Varying an antibody Fv against an AlpA family phage regulatory protein

The target is a bacterial AlpA family phage regulatory protein: MTCDSNPAPPADKLLRLPEVLTKVPIGRASWWKGVKDGRYPAAIKLGPRTSTWRASDIDKLIASL

The starting antibody Fv is: VH: QVQLVQSGAEVKKPGASVKVSCKAFGYTFTDSFMHWVRQAPGQGLEWVGWIYPGDGFTNYAQKFQGRVTMTRDTSISTAYMELSRLRSDDTAVYYCAREDPEIDRITIWGQGTMVTVSS VL: DIQMTQSPSSVSASVGDRVTIACRASESIDDYLNWYQQRPGKAPQLLIYAASTLHSGVPSRFSGSGSGTDFTLTINSLQPEDFATYYCQQDYGEPITFGGGTKLEIK

This is the structural model for those sequences.
Amino acid sequence: MTCDSNPAPPADKLLRLPEVLTKVPIGRASWWKGVKDGRYPAAIKLGPRTSTWRASDIDKLIASL
Amino acid sequence: QVQLVQSGAEVKKPGASVKVSCKAFGYTFTDSFMHWVRQAPGQGLEWVGWIYPGDGFTNYAQKFQGRVTMTRDTSISTAYMELSRLRSDDTAVYYCAREDPEIDRITIWGQGTMVTVSS
Amino acid sequence: DIQMTQSPSSVSASVGDRVTIACRASESIDDYLNWYQQRPGKAPQLLIYAASTLHSGVPSRFSGSGSGTDFTLTINSLQPEDFATYYCQQDYGEPITFGGGTKLEIK
């Protein structure tokens, strides 16, 4: 039995839209409307065509539904 | 010109599996959602699920969970749908369909693949 | 799941007629309602998206209206090529779902 190191905390992950939609199964247009309206988390842009979301923010959204 | 070309008709026995292919032309295959929709003879349209070819994520209608697998090969711009443990009520035309990323709606459909399940 | 109900299931009409087809959603889908045309032996083709937006290349005799739960497809001055089956489809949520279809036949 080893107990000499603590496991690293799970890293928060940035998700692209297809993975988000496996967790929140709605249409693409409906998702973007919700983002625009403030009902869903704002995107984190990694580039001009690359929107991402934090996995923890998606988990919070799911918990609140 | 955007086009989806599907594999040919299949005849299967109950309990078997089928794998339908859908080759994409005229657009960046990895940047559009690909849907699969089926239509039993004389009936309406039923959504099976989608795959995003860029990363391979999928979402399936609950009815097909555990029996359908959607995959792709990005090197040949081809999507696949495999349906296992076939039953007679799986007899249908199976369509692949591209979601246009400009409008987020299905616009282009393959020609359809007839899958017949009979003893 | 969001159920889509179309009426009528079939309609018989003449070239030049005006036809309306109704579609009702089991819950509000805002304007996330699309219309497809399917000619016999062919794949569906998109006519209208977002309830009322005409898809590129679709003749202006087609129009869509509605929001929430009640939607209508209208075809003015029917042409011979319009005799087909029409489906509404919602993309508000998944599973995406289609209406049962309306078959438009020549009288």

All structures and outcomes here are computed predictions, and none has been checked by experiment. Numbering is sequential along each chain, with H: and L: marking the binder's heavy and light chains and target residues left unprefixed.

1. What would you expect from changing D to I at position H:55? Predicted binding declines. The aspartate, in CDR-H2, only grazes P18, and the isoleucine variant cannot be placed reliably on the target. So faint a contact does not explain the loss, though the loop itself may prefer a small polar residue.

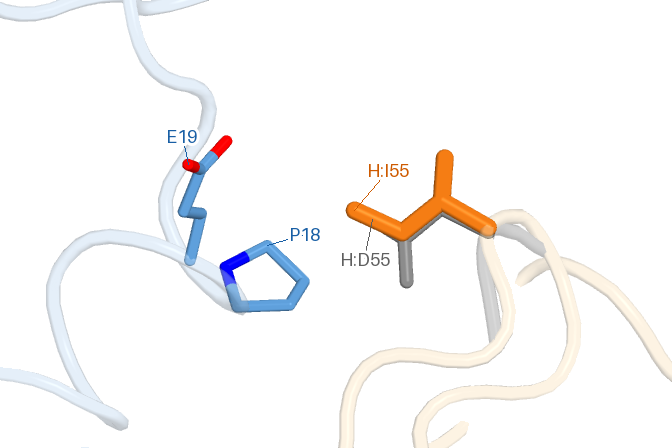
D to I at H:55 is overlaid on the incumbent's pose, with the old side chain gray, the new one orange and target residues P18 and E19 blue. In every panel, a dashed line is a polar contact in that particular model; the text goes by what most predictions agree on, which may be fewer bonds.

2. Would skipping F to E at position H:57 mean missing a better binder? No, this variant is predicted to bind less well. The phenylalanine rests against P18, E19 and T22, while glutamate yields no dependable pose. Losing the ring and bringing a negative charge near E19 could both contribute.

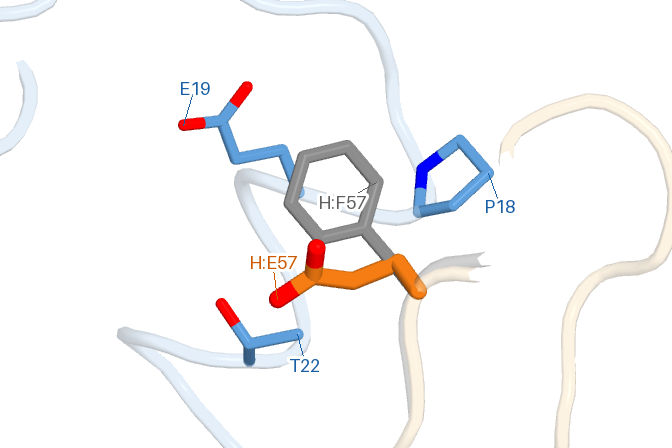
F to E at H:57 is overlaid on the incumbent's pose beside P18, E19 and T22.

3. Would G to F at position L:93, together with E to F at position L:94, tighten the grip? No, the modelled grip weakens. In the incumbent, L:G93 skims P25, I26 and G27, while L:E94 lies against P25 and I26, hydrogen bonds backbone to backbone with P25 and forms a salt bridge with R28. The variant's placement is uncertain, and either added bulk or lost charge could be responsible.

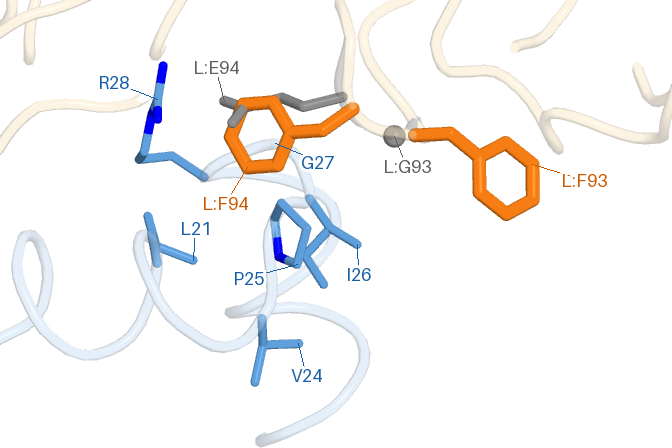
G to F at L:93 and E to F at L:94 are overlaid on the incumbent's pose near P25 through R28.

4. Does E to R at position L:94 make any difference to binding? Yes, it is predicted to be weaker. The glutamate pairs with the positive R28, so arginine probably turns an attraction into a repulsion. No convincing bound arrangement emerges.

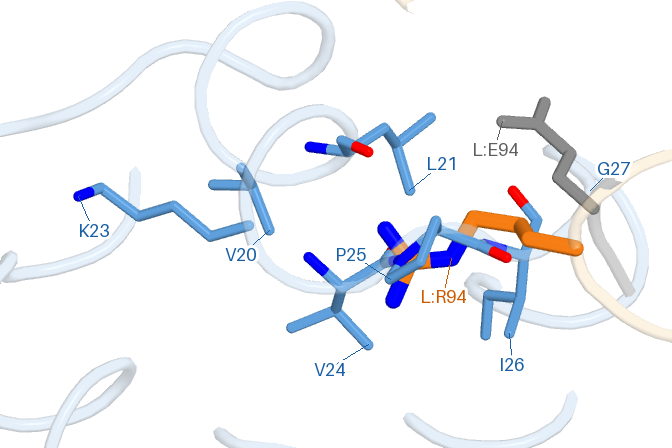
E to R at L:94 is overlaid on the incumbent's pose near L21, P25 and I26.

5. Does F to D at position H:33 make a better or a worse binder? A worse one, by prediction. This CDR-H1 ring sits against P18 and R28, and the aspartate variant has no trustworthy pose. An acid near arginine might sound attractive, but the site seems to need the ring's broad packing surface.

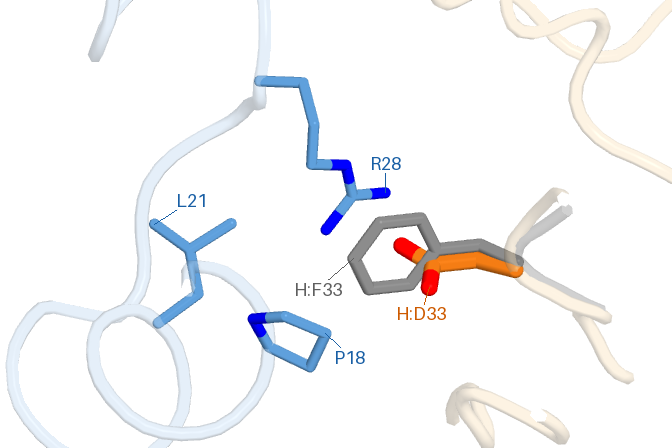
F to D at H:33 is overlaid on the incumbent's pose beside P18, L21 and R28.

6. What outcome would you anticipate for T to I at position H:58? A decline in computed binding. The threonine only brushes T22, and with isoleucine the complex is poorly defined. The contacts offer no clear reason, and the starting design remains the incumbent.

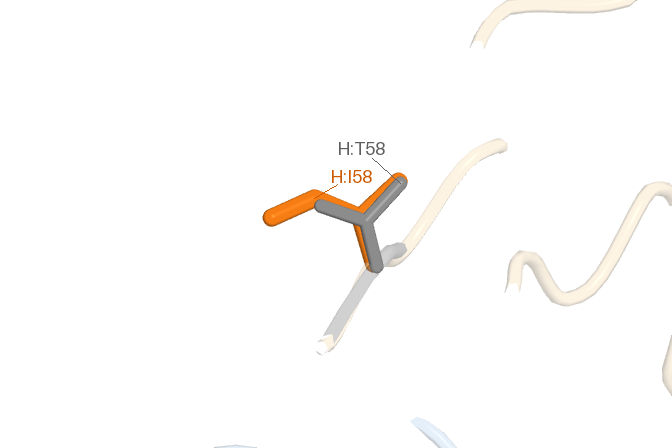
T to I at H:58 is overlaid on the incumbent's pose, with no target residue close enough to draw.

7. If we dropped Y to F at position L:32, would we miss a better binder? Yes, predicted binding improves, and this variant becomes the incumbent. The CDR-L1 tyrosine lies against A29 and S30 and hydrogen bonds to the A29 backbone. Phenylalanine gives up that bond, keeps the packing and also reaches K33. Perhaps the ring settles more comfortably without a hydroxyl to satisfy.

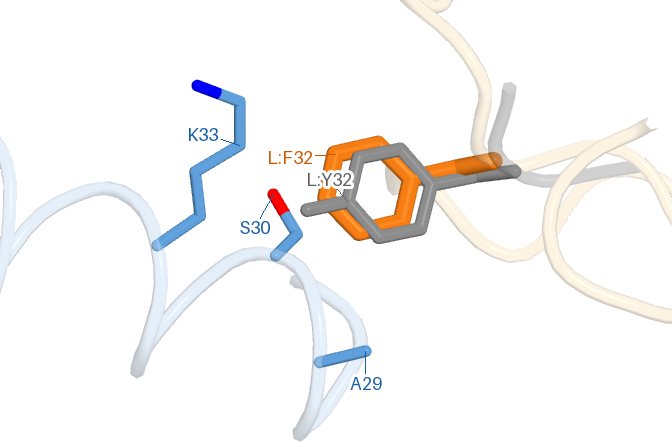
Y to F at L:32 is shown with A29, S30 and K33.

8. Would G to S at position L:93 strengthen the hold on the target? Yes, the predicted hold is stronger, and the serine carries forward alongside L:F32. Like glycine, it only skims P25, I26 and G27, so its contacts do not explain the gain. One possibility is that a less flexible residue steadies CDR-L3.

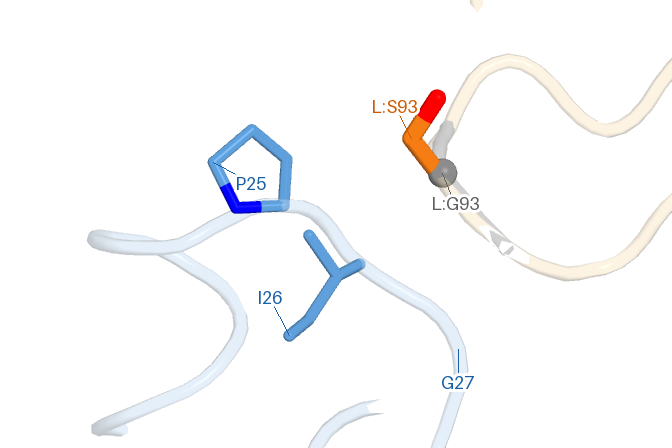
G to S at L:93 is shown with P25, I26 and G27.

9. Would Y to D at position L:92, plus S to M at position L:93, change binding relative to the incumbent? Yes, it is computed to be stronger, and both mutations are kept. Aspartate preserves the tyrosine's backbone-to-backbone hydrogen bond with G27 and engages S30 through its side chain, where tyrosine uses its backbone. Methionine grazes P25 and I26 but loses serine's faint touch on G27. A carboxylate suits the S30 hydroxyl, but neither mutation can take the credit alone.

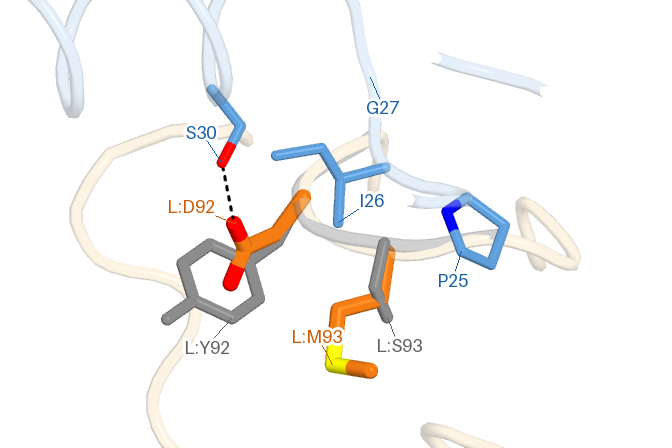
Y to D at L:92 and S to M at L:93 are shown with P25, I26, G27 and S30.

10. Is the binder better or worse with D to K at position L:91? Much worse, according to the prediction. The aspartate makes only glancing contact with G27 and S30, yet the lysine variant finds no reliable pose. A long, positive side chain may be unwelcome so near R28.

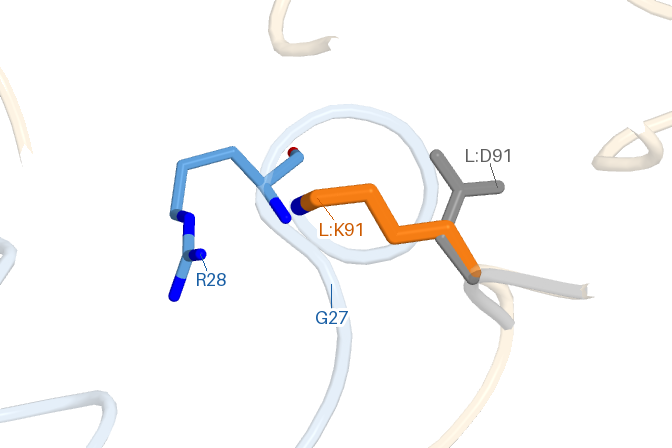
D to K at L:91 is overlaid on the incumbent's pose beside G27 and R28.

11. What would you expect from F to W at position H:57 combined with E to A at position L:94? A steep fall in predicted binding. Tryptophan puts a larger ring where phenylalanine fits against P18, E19 and T22, and alanine cannot maintain the salt bridge to R28. The variant has no credible placement, and the harm cannot be divided between the mutations.

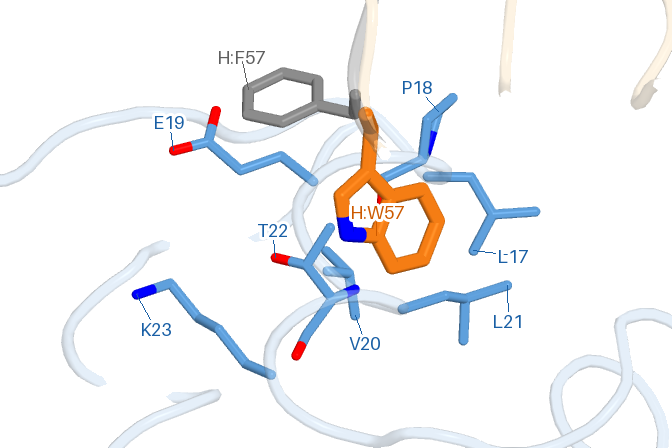
F to W at H:57 is overlaid on the incumbent's pose near P18, E19 and T22.

12. Would passing over R to L at position H:105, paired with D to N at position L:92, cost us a better binder? No, modelled binding drops sharply. The CDR-H3 arginine just brushes A29, and leucine makes no lasting contact. Asparagine retains the aspartate's hydrogen bonds to G27 and S30. These small differences do not account for the drop, although each mutation removes a charge that might matter indirectly.

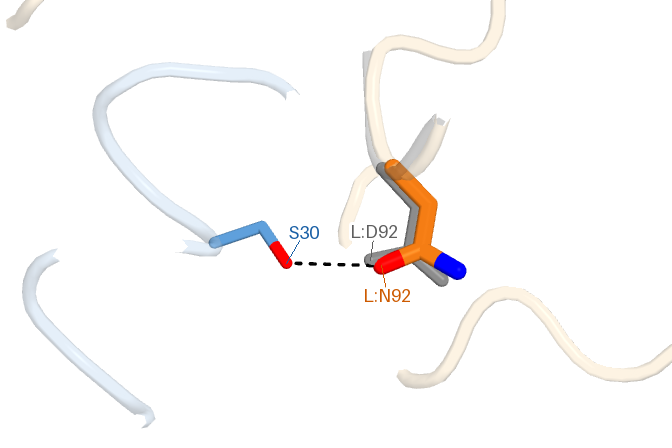
D to N at L:92 is shown with S30.

13. Does Y to L at position H:52 firm up the grip? No, the predicted grip is far weaker. Leucine still meets P18, as tyrosine does, but H:F57 loses its packing against T22 while H:D55 gains a salt bridge with R16. This suggests that CDR-H2 shifts without the aromatic ring, and that the new charge pair does not compensate.

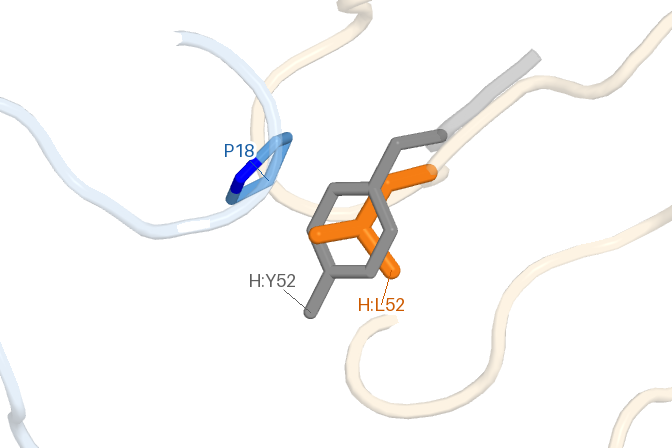
Y to L at H:52 is shown with P18.

14. Would D to E at position L:30, with D to H at position L:91, bind any differently from the incumbent? No, predicted binding is about the same, and the incumbent stays. Glutamate keeps a light touch on K33 and adds one on R39, while histidine skims G27 and A29 instead of G27 and S30. All these contacts are marginal, and an acid at L:91 appears dispensable, at least in this pairing.

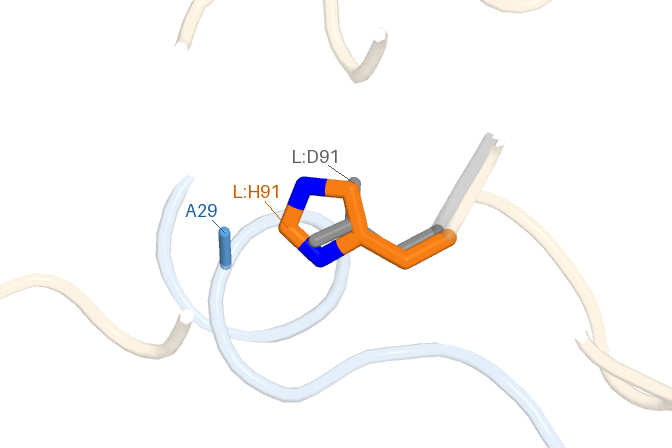
D to H at L:91 is shown with A29.

15. Do M to I at position L:93 and E to Y at position L:94 give a better or a worse binder? A far worse one, as modelled. Isoleucine grazes P25 and I26 much as methionine does. Tyrosine keeps the P25 contacts, adds packing against I26 and G27 and hydrogen bonds to the I26 backbone, but forfeits the salt bridge to R28. Elsewhere, H:H35 loses its hydrogen bond to R28, H:D104 gains a salt bridge with that arginine, and H:F33 reaches L21. Disturbing the partners of R28 plausibly outweighs the additions, though the mutations are not tested separately.

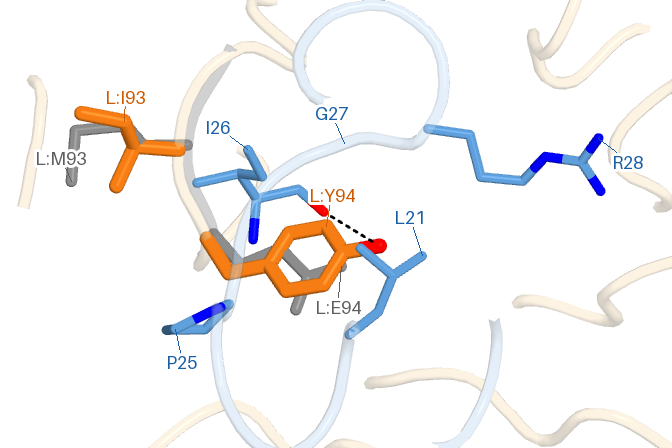
M to I at L:93 and E to Y at L:94 are shown with L21 and P25 through R28.

16. What would you anticipate from F to I at position H:33 together with E to S at position L:94? A large decline in expected binding. The incumbent's phenylalanine presses against P18 and R28, and its glutamate contacts P25 and pairs with R28. The variant has no well-defined pose, perhaps because the arginine loses both its aromatic neighbour and a countercharge.

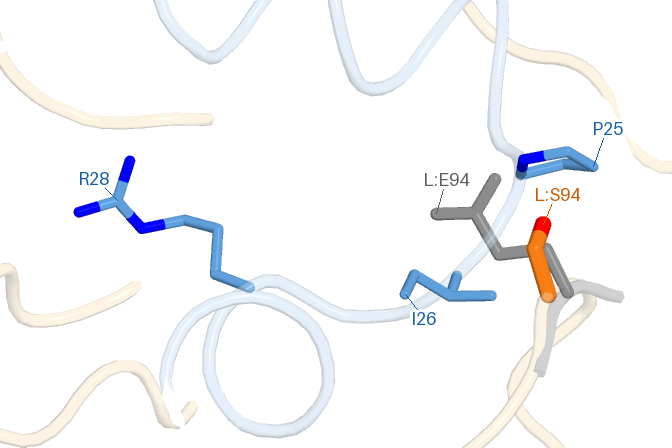
E to S at L:94 is shown with P25, I26 and R28.

The best design overall is variant 9, which is predicted to bind far better than the start and has a confidently modelled interface. Its net mutations are Y to F at position L:32, Y to D at position L:92 and G to M at position L:93.

Its sequence is: VH: QVQLVQSGAEVKKPGASVKVSCKAFGYTFTDSFMHWVRQAPGQGLEWVGWIYPGDGFTNYAQKFQGRVTMTRDTSISTAYMELSRLRSDDTAVYYCAREDPEIDRITIWGQGTMVTVSS VL: DIQMTQSPSSVSASVGDRVTIACRASESIDDFLNWYQQRPGKAPQLLIYAASTLHSGVPSRFSGSGSGTDFTLTINSLQPEDFATYYCQQDDMEPITFGGGTKLEIK

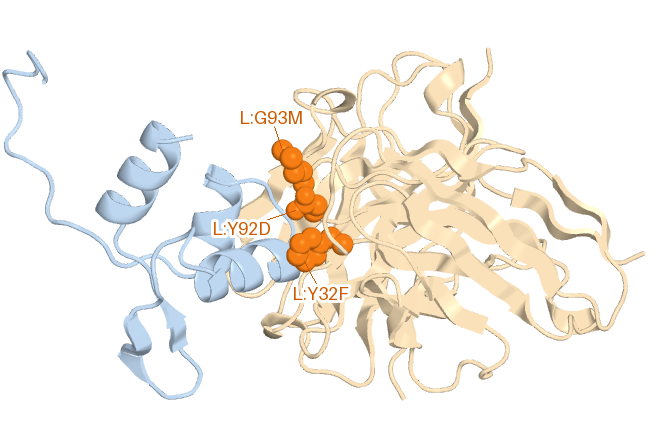
The whole final complex shows the target in pale blue, the binder in pale orange and the side chains that differ from the start as orange spheres.

The predictions favor a binder that surrounds R28, with acids at H:E99 and L:E94 for salt bridges, H:H35 for hydrogen bonding, and H:F33 and H:D104 packed alongside. They also favor aromatic rings over the helical patch of P18, E19, L21 and T22, supplied by H:F33, H:W50, H:Y52 and H:F57. Of these residues, H:H35, H:W50, H:E99 and H:D104 are never varied, so their roles rest on modelled contacts alone.

On the light chain, the preferred combination is phenylalanine at L:32 against A29, S30 and K33, aspartate at L:92 bonding to G27 and S30, and methionine at L:93, where serine also outperforms glycine. The predictions argue against trading the heavy-chain rings for acidic or aliphatic side chains, placing lysine at L:91, or putting isoleucine at H:55 or H:58. Most consistently, they favor keeping glutamate at L:94, since every variant that replaces it, alone or in combination, is predicted to bind worse.